Side-chain substitutions in a nanobody against a ricin B lectin domain protein

The target is a ricin B lectin domain-containing protein from Oscillatoriales.

Target sequence: MTNHYLKVSGSTNVLEGSETGFIQANQSSSPSQQFDFTPNPPGFEKIQCLNGTYWKYTSSGVVLTTKNRQADKFKVVFNTSSNDYEIFCEEYQGGTTPLTIAGANEFFLQNV

Starting nanobody, numbered sequentially along its chain: QWQLVESGGGLVQAGGSLRLSCTASGFTVSDYFMGWYRQTAGNEREWVAFIKIDGSTYYADSVKGRFTISRDNAKNTVYLQMNSLKPEDTAVYYCATVDPDNPFKISWGQGTPVTVSS

Predicted complex (target, then binder):
Amino acid sequence: MTNHYLKVSGSTNVLEGSETGFIQANQSSSPSQQFDFTPNPPGFEKIQCLNGTYWKYTSSGVVLTTKNRQADKFKVVFNTSSNDYEIFCEEYQGGTTPLTIAGANEFFLQNV
Amino acid sequence: QWQLVESGGGLVQAGGSLRLSCTASGFTVSDYFMGWYRQTAGNEREWVAFIKIDGSTYYADSVKGRFTISRDNAKNTVYLQMNSLKPEDTAVYYCATVDPDNPFKISWGQGTPVTVSS
């Protein structure tokens, strides 16, 4: 597994975890901008932010929790039609609809 | 009260080695993400190496193969072994963790200067 930045397609911003969920921010060395996942995985998996938090799905959006047992499972999958990545959550519409996170639904990966 | 105290910096010739130490008090290093950053004058701090709770390690491309992060849980200490040092490695090195009360805030030590002469 490798840490990645999630670069917002069509923007210079990356996703960043915050107290209230995700925001878009300028790329920096912040551990809140690095996420540990396998691209194009065979199944859904928990995603950990480098700051020690985990991705959690809620009805108001994706947030970060310090508790592993509260983490939900996601996958980051390449879409050949858009030529970039989408993010799915097992708990969201059966895991078949791409998520919108911080107003974005298409991403490029930058390996750390 | 928690603290991070760095030591081991100094002046070294290019090609030489140094080992930096970061001793924590007030919390247990194995319960938290721990990392090393470095900063040159006029620039933002940049990450160098991380060690996660599960012990897996990550390195910036500029230091891969030369630097090794490790921890000694009995001493509550994180190390940065720096080998094959280059003048470009000259910086103030900071030990960092995620703030125990707020995972979206980085907590820093005071820094230990490293100078690599040609």

All structures and effects on binding described here are computed predictions, not measurements.

Trial 1. Asparagine in place of Phe104, in the binder's CDR3 loop, is computed to be highly unfavorable. The phenylalanine ring lies against target Gly17, Ser18, Glu19 and Leu64, whereas the variant has no reliable placement on the target. A short, polar amide probably cannot cover the surface that the broad ring does, and the starting design is kept.

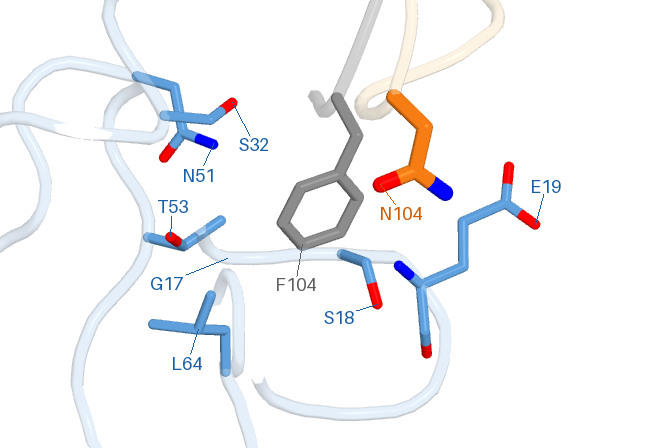
Asparagine (orange) in place of binder Phe104 (gray), laid onto the earlier pose, with target residues including Gly17, Ser18, Glu19 and Leu64 in blue. Each close-up shows one of several predicted models, with close polar atoms joined by dashes; the discussion ignores those that don't recur across predictions.

Trial 2. With tyrosine in place of Asn102, also in CDR3, predicted binding is sharply reduced. Asn102 hydrogen bonds to target Glu19, and without it the modelled complex becomes uncertain. Tyrosine can donate a hydrogen bond too, but its hydroxyl sits at the end of a bulky ring and may overshoot that partner. Asn102 stays.

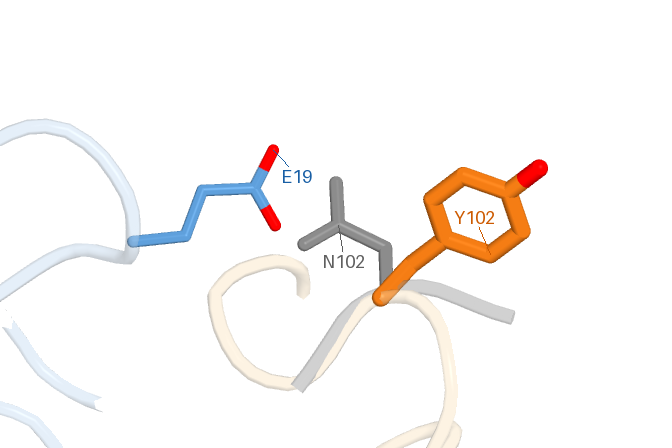
Tyrosine in place of binder Asn102, with target Glu19.

Trial 3. Arginine in place of Phe50, in CDR2, ranks far worse than the starting design. Phe50 makes a hydrophobic contact with the target's Leu50, which happens to share its number. The variant cannot be positioned with confidence, plausibly because a long, charged side chain is costly to bury beside a leucine. The substitution is dropped.

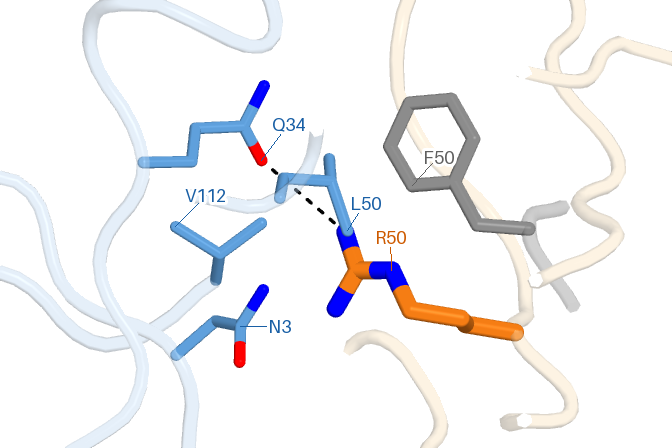
Arginine in place of binder Phe50, with target Asn3, Gln34, Leu50 and Val112.

Trial 4. Glutamine in place of Phe104 is predicted to impair binding severely. No dependable arrangement emerges to replace the ring's packing on target Gly17 to Glu19 and Leu64. Glutamine reaches one carbon farther than asparagine, so a little extra length does not seem to make up for the missing flat, nonpolar face. Phe104 is retained.

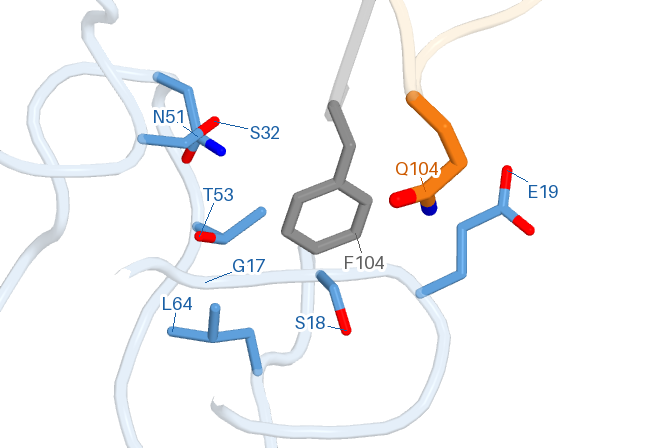
Glutamine in place of binder Phe104, laid onto the earlier pose, with target Gly17, Ser18, Glu19 and Leu64.

Trial 5. Leucine in place of Tyr58, in CDR2, is predicted to improve binding. Tyrosine rests against target Asn3 and hydrogen bonds to target Asp36. Leucine keeps the Asn3 contact and gives up the bond, while binder Lys52 gains a hydrogen bond to Asn3. The smaller nonpolar side chain may let its neighbors settle more closely, outweighing the lost bond. This variant becomes the best design so far, and Leu58 is carried forward.

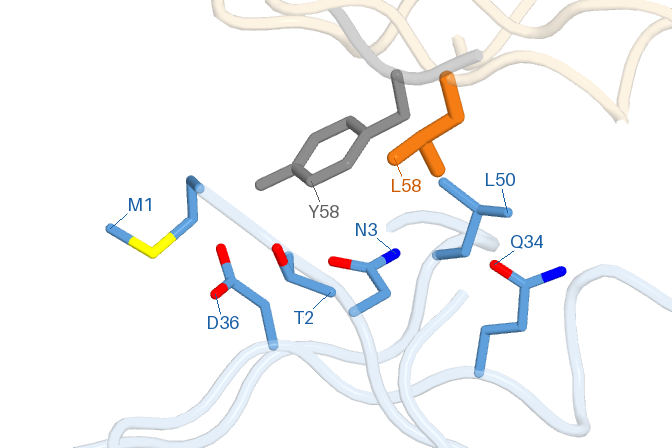
Leucine in place of binder Tyr58, with target Thr2, Asn3 and Asp36 among the residues drawn.

Trial 6. Alanine in place of Ile106, in CDR3, is predicted to be strongly deleterious. Isoleucine leans on Pro31, in a helical part of the target, and the alanine variant finds no convincing binding position. A lone methyl group is probably too short to reach the proline ring, suggesting that even a small hydrophobic contact can matter greatly. Ile106 stays.

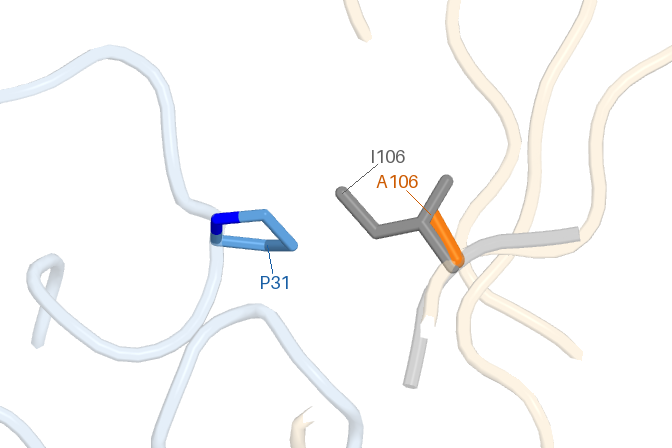
Alanine in place of binder Ile106, laid onto the earlier pose, with target Pro31.

Trial 7. Asparagine in place of Lys52, in CDR2, ranks far worse than the best design so far. Lysine forms a salt bridge with target Asp36, hydrogen bonds to target Asn3 and lies along target Leu50. The variant's contacts cannot be assigned reliably, but asparagine lacks both the charge and the reach that these interactions appear to need. Lys52 is kept.

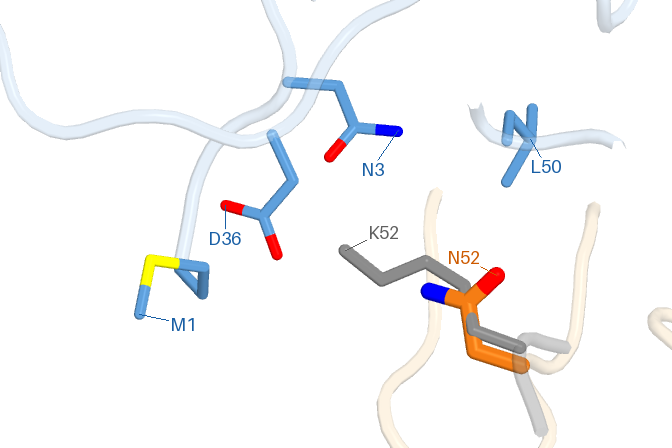
Asparagine in place of binder Lys52, laid onto the earlier pose, with target Met1, Asn3, Asp36 and Leu50.

Trial 8. Tryptophan in place of Phe50 is computed to be very unfavorable. Where phenylalanine meets target Leu50, tryptophan yields no well-defined complex. Both side chains are aromatic and largely nonpolar, so size is the likelier problem, with the double ring perhaps too large for the space. The substitution is not carried forward.

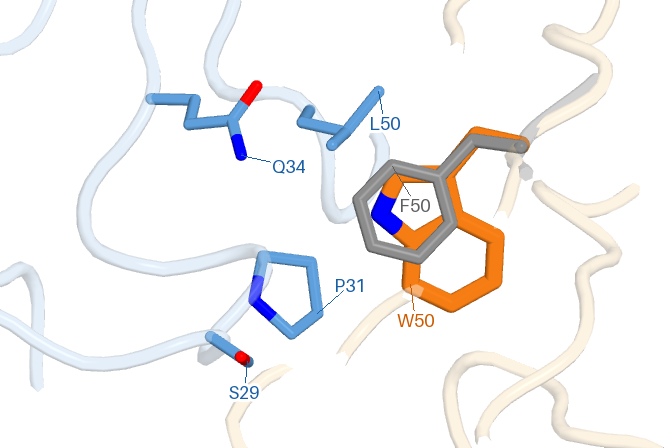
Tryptophan in place of binder Phe50, laid onto the earlier pose, with target Ser29, Pro31, Gln34 and Leu50.

Trial 9. With arginine in place of Lys52, predicted binding is reduced. Arginine touches target Met1 and Leu50 but makes neither the Asp36 salt bridge nor the Asn3 hydrogen bond. The losses spread: binder Trp47 gives up its backbone hydrogen bond to target Ser29 and its contact with target Val112, and binder Leu58 leaves Asn3. Positive charge alone seems insufficient, perhaps because the wider guanidinium group shifts the surrounding interface. Lysine remains.

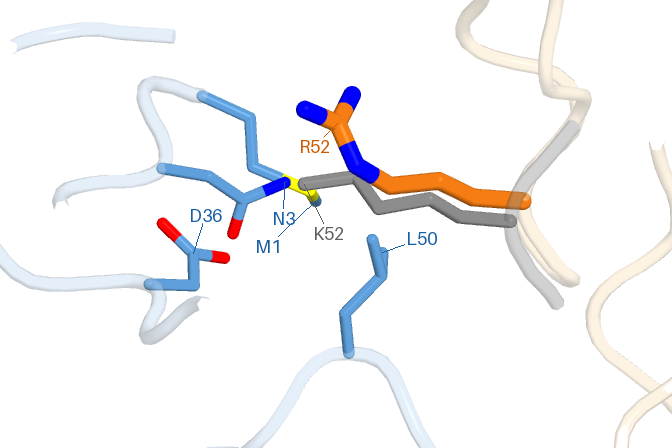
Arginine in place of binder Lys52, with target Met1, Asn3, Asp36 and Leu50.

Trial 10. Asparagine in place of Phe33, in CDR1, is predicted to be roughly neutral. Phenylalanine contacts target Pro31 and Leu50. Asparagine loses the proline but still touches Leu50 and adds a hydrogen bond to its backbone, so the polar gain may offset the lost packing. With no clear advantage to the change, the best design so far keeps Phe33.

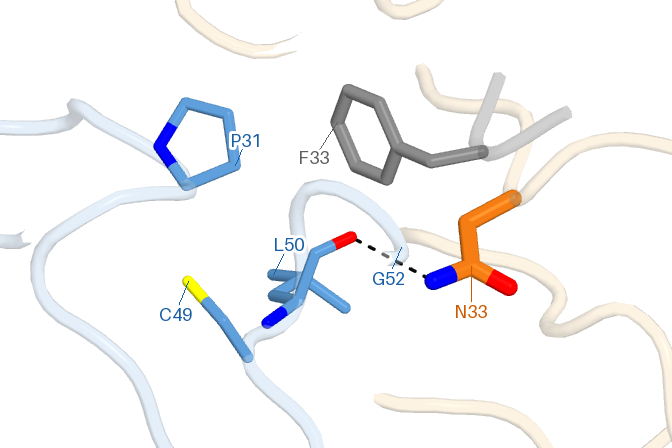
Asparagine in place of binder Phe33, with target Pro31, Cys49, Leu50 and Gly52.

Trial 11. Tyrosine in place of Phe104 ranks worse. The ring still covers target Gly17, Ser18, Glu19 and Leu64, and a new hydrogen bond reaches the Ser18 backbone, but binder Asn102 loses its bond to Glu19. Keeping the ring probably explains why the penalty is milder than with asparagine or glutamine, while accommodating the hydroxyl may disturb the nearby loop. Phe104 stays.

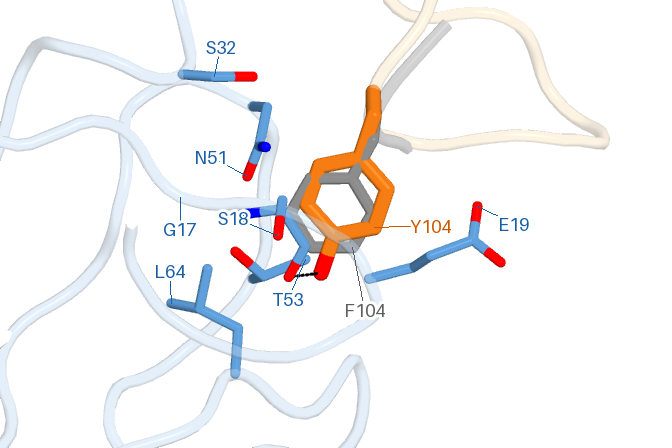
Tyrosine in place of binder Phe104, with target residues including Gly17, Ser18, Glu19 and Leu64.

Trial 12. Isoleucine in place of Phe50 is computed to be highly favorable. It sits against target Leu50 as phenylalanine does, and binder Tyr37 even loses a hydrogen bond to the backbone of target Ser29, so the contacts alone do not explain the gain. Taken with arginine and tryptophan, the result suggests a tight, nonpolar space that suits a compact aliphatic side chain. Ile50 joins Leu58 in the best design so far.

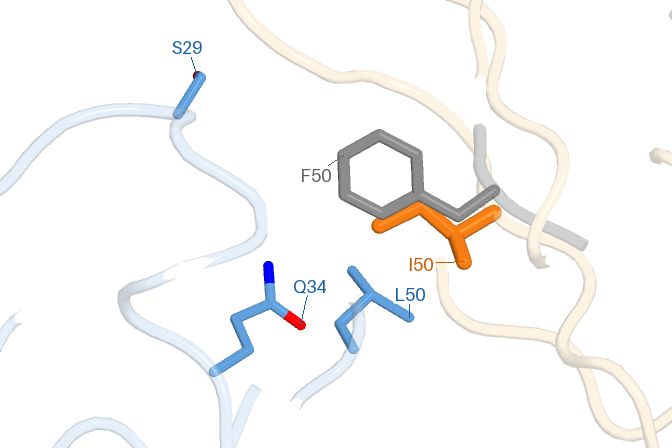
Isoleucine in place of binder Phe50, with target Ser29, Gln34 and Leu50.

Trial 13. Serine in place of Leu58 is predicted to impair binding greatly. In the best design so far, leucine nestles against target Thr2, Asn3 and Val112, bridging the two ends of the target chain. With serine, the binder's placement is in doubt. Although this position favors leucine over the larger tyrosine, it apparently still needs nonpolar bulk, and Leu58 is retained.

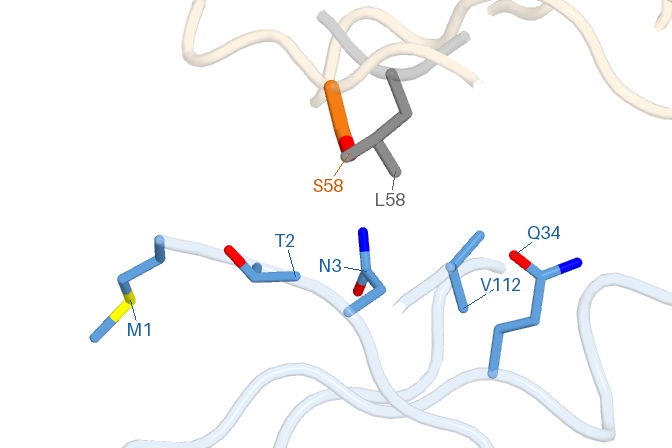
Serine in place of binder Leu58, with target Met1, Thr2, Asn3, Gln34 and Val112.

Trial 14. Lysine in place of Phe104 ranks far worse. Target Glu19 might seem a natural partner for a positive charge, but the variant gives no trustworthy model of the complex. A flexible, charged chain is probably a poor substitute for a ring spread across target Gly17 to Glu19 and Leu64. Phenylalanine is kept.

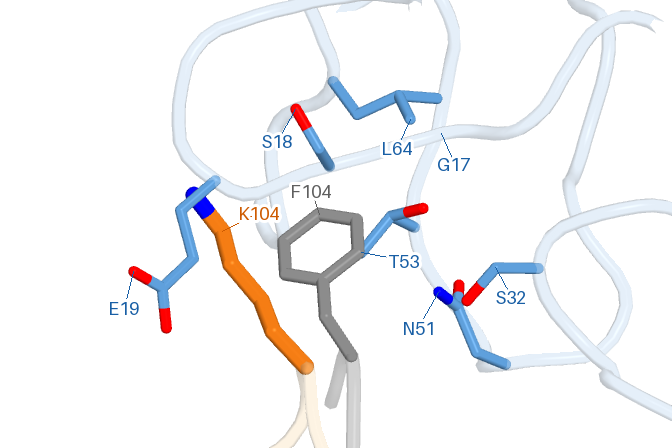
Lysine in place of binder Phe104, laid onto the earlier pose, with target Gly17, Ser18, Glu19 and Leu64.

Trial 15. Serine in place of Asp99, in CDR3, is predicted to be beneficial. Neither residue makes a consistent contact with the target, so direct interactions offer no explanation. Removing a negative charge or shrinking the side chain might help the loop adopt a suitable shape, though this is conjecture. Ser99 is carried forward with Ile50 and Leu58.

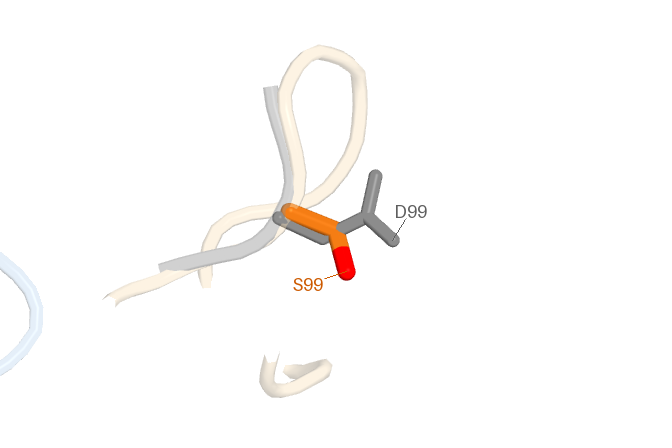
Serine in place of binder Asp99, with no target residue near enough to be drawn.

Trial 16. With leucine in place of Lys52, predicted binding is greatly reduced. Leucine could in principle preserve the packing against target Leu50, but its side chain cannot form the salt bridge to Asp36 or the hydrogen bond to Asn3, and the variant's position on the target is unresolved. As with asparagine and arginine, the likely lesson is that lysine's charge and slender shape are needed together. Lys52 stays.

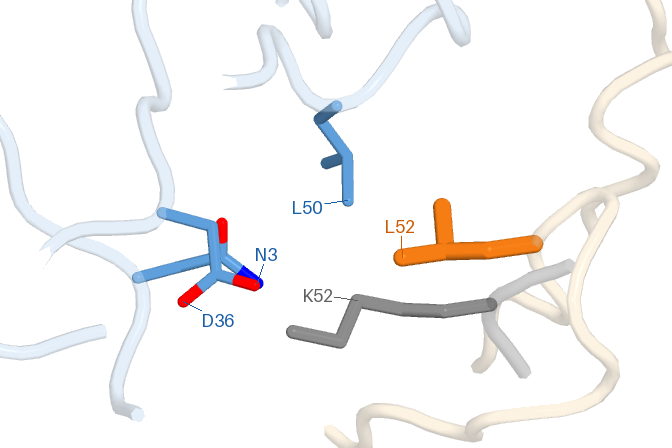
Leucine in place of binder Lys52, with target Asn3, Asp36 and Leu50.

The best design overall has isoleucine in place of Phe50, leucine in place of Tyr58 and serine in place of Asp99. It ranks far better than the starting design, and its interface is predicted with confidence.

Final sequence: QWQLVESGGGLVQAGGSLRLSCTASGFTVSDYFMGWYRQTAGNEREWVAIIKIDGSTLYADSVKGRFTISRDNAKNTVYLQMNSLKPEDTAVYYCATVSPDNPFKISWGQGTPVTVSS

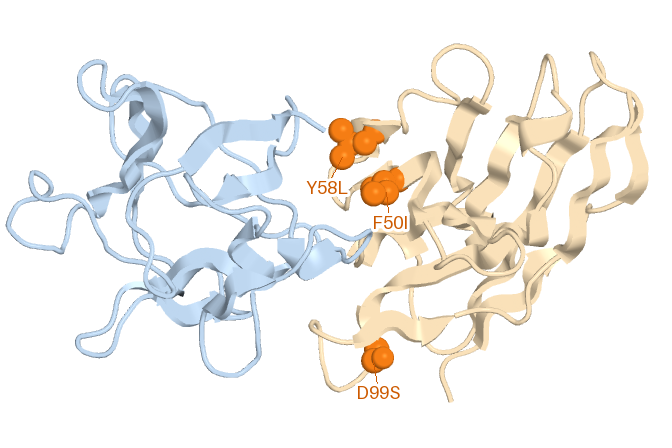
The whole final complex, with the target in pale blue, the binder in pale orange and the side chains that differ from the start as orange spheres.

Against this target, the predictions favor a CDR2 with medium-sized aliphatic side chains and a well-placed positive charge. Binder Ile50 meets target Leu50, binder Leu58 covers target Thr2, Asn3 and Val112, and binder Lys52 engages target Asp36, Asn3 and Leu50.

In CDR3, they favor phenylalanine at 104 over target Gly17 to Glu19, Thr53 and Leu64, a short hydrogen bond donor at 102 for Glu19, and a sizable hydrophobic side chain at 106 for Pro31. Serine is preferred to aspartate at 99, while CDR1 position 33 accepts phenylalanine or asparagine. Other modelled contacts are untested by substitution: framework Tyr37 and Trp47 meet target Ser29, Trp47 also reaches target Tyr5 and Val112, and binder Val98 and Pro103 meet target Asn51.

The predictions argue against bulky or charged side chains at binder position 50, serine at 58, tyrosine at 102, polar or charged replacements at 104 and alanine at 106. They also favor leaving Lys52 and Phe104 as they are, since even their close relatives, arginine and tyrosine, rank worse and cost neighboring residues their contacts.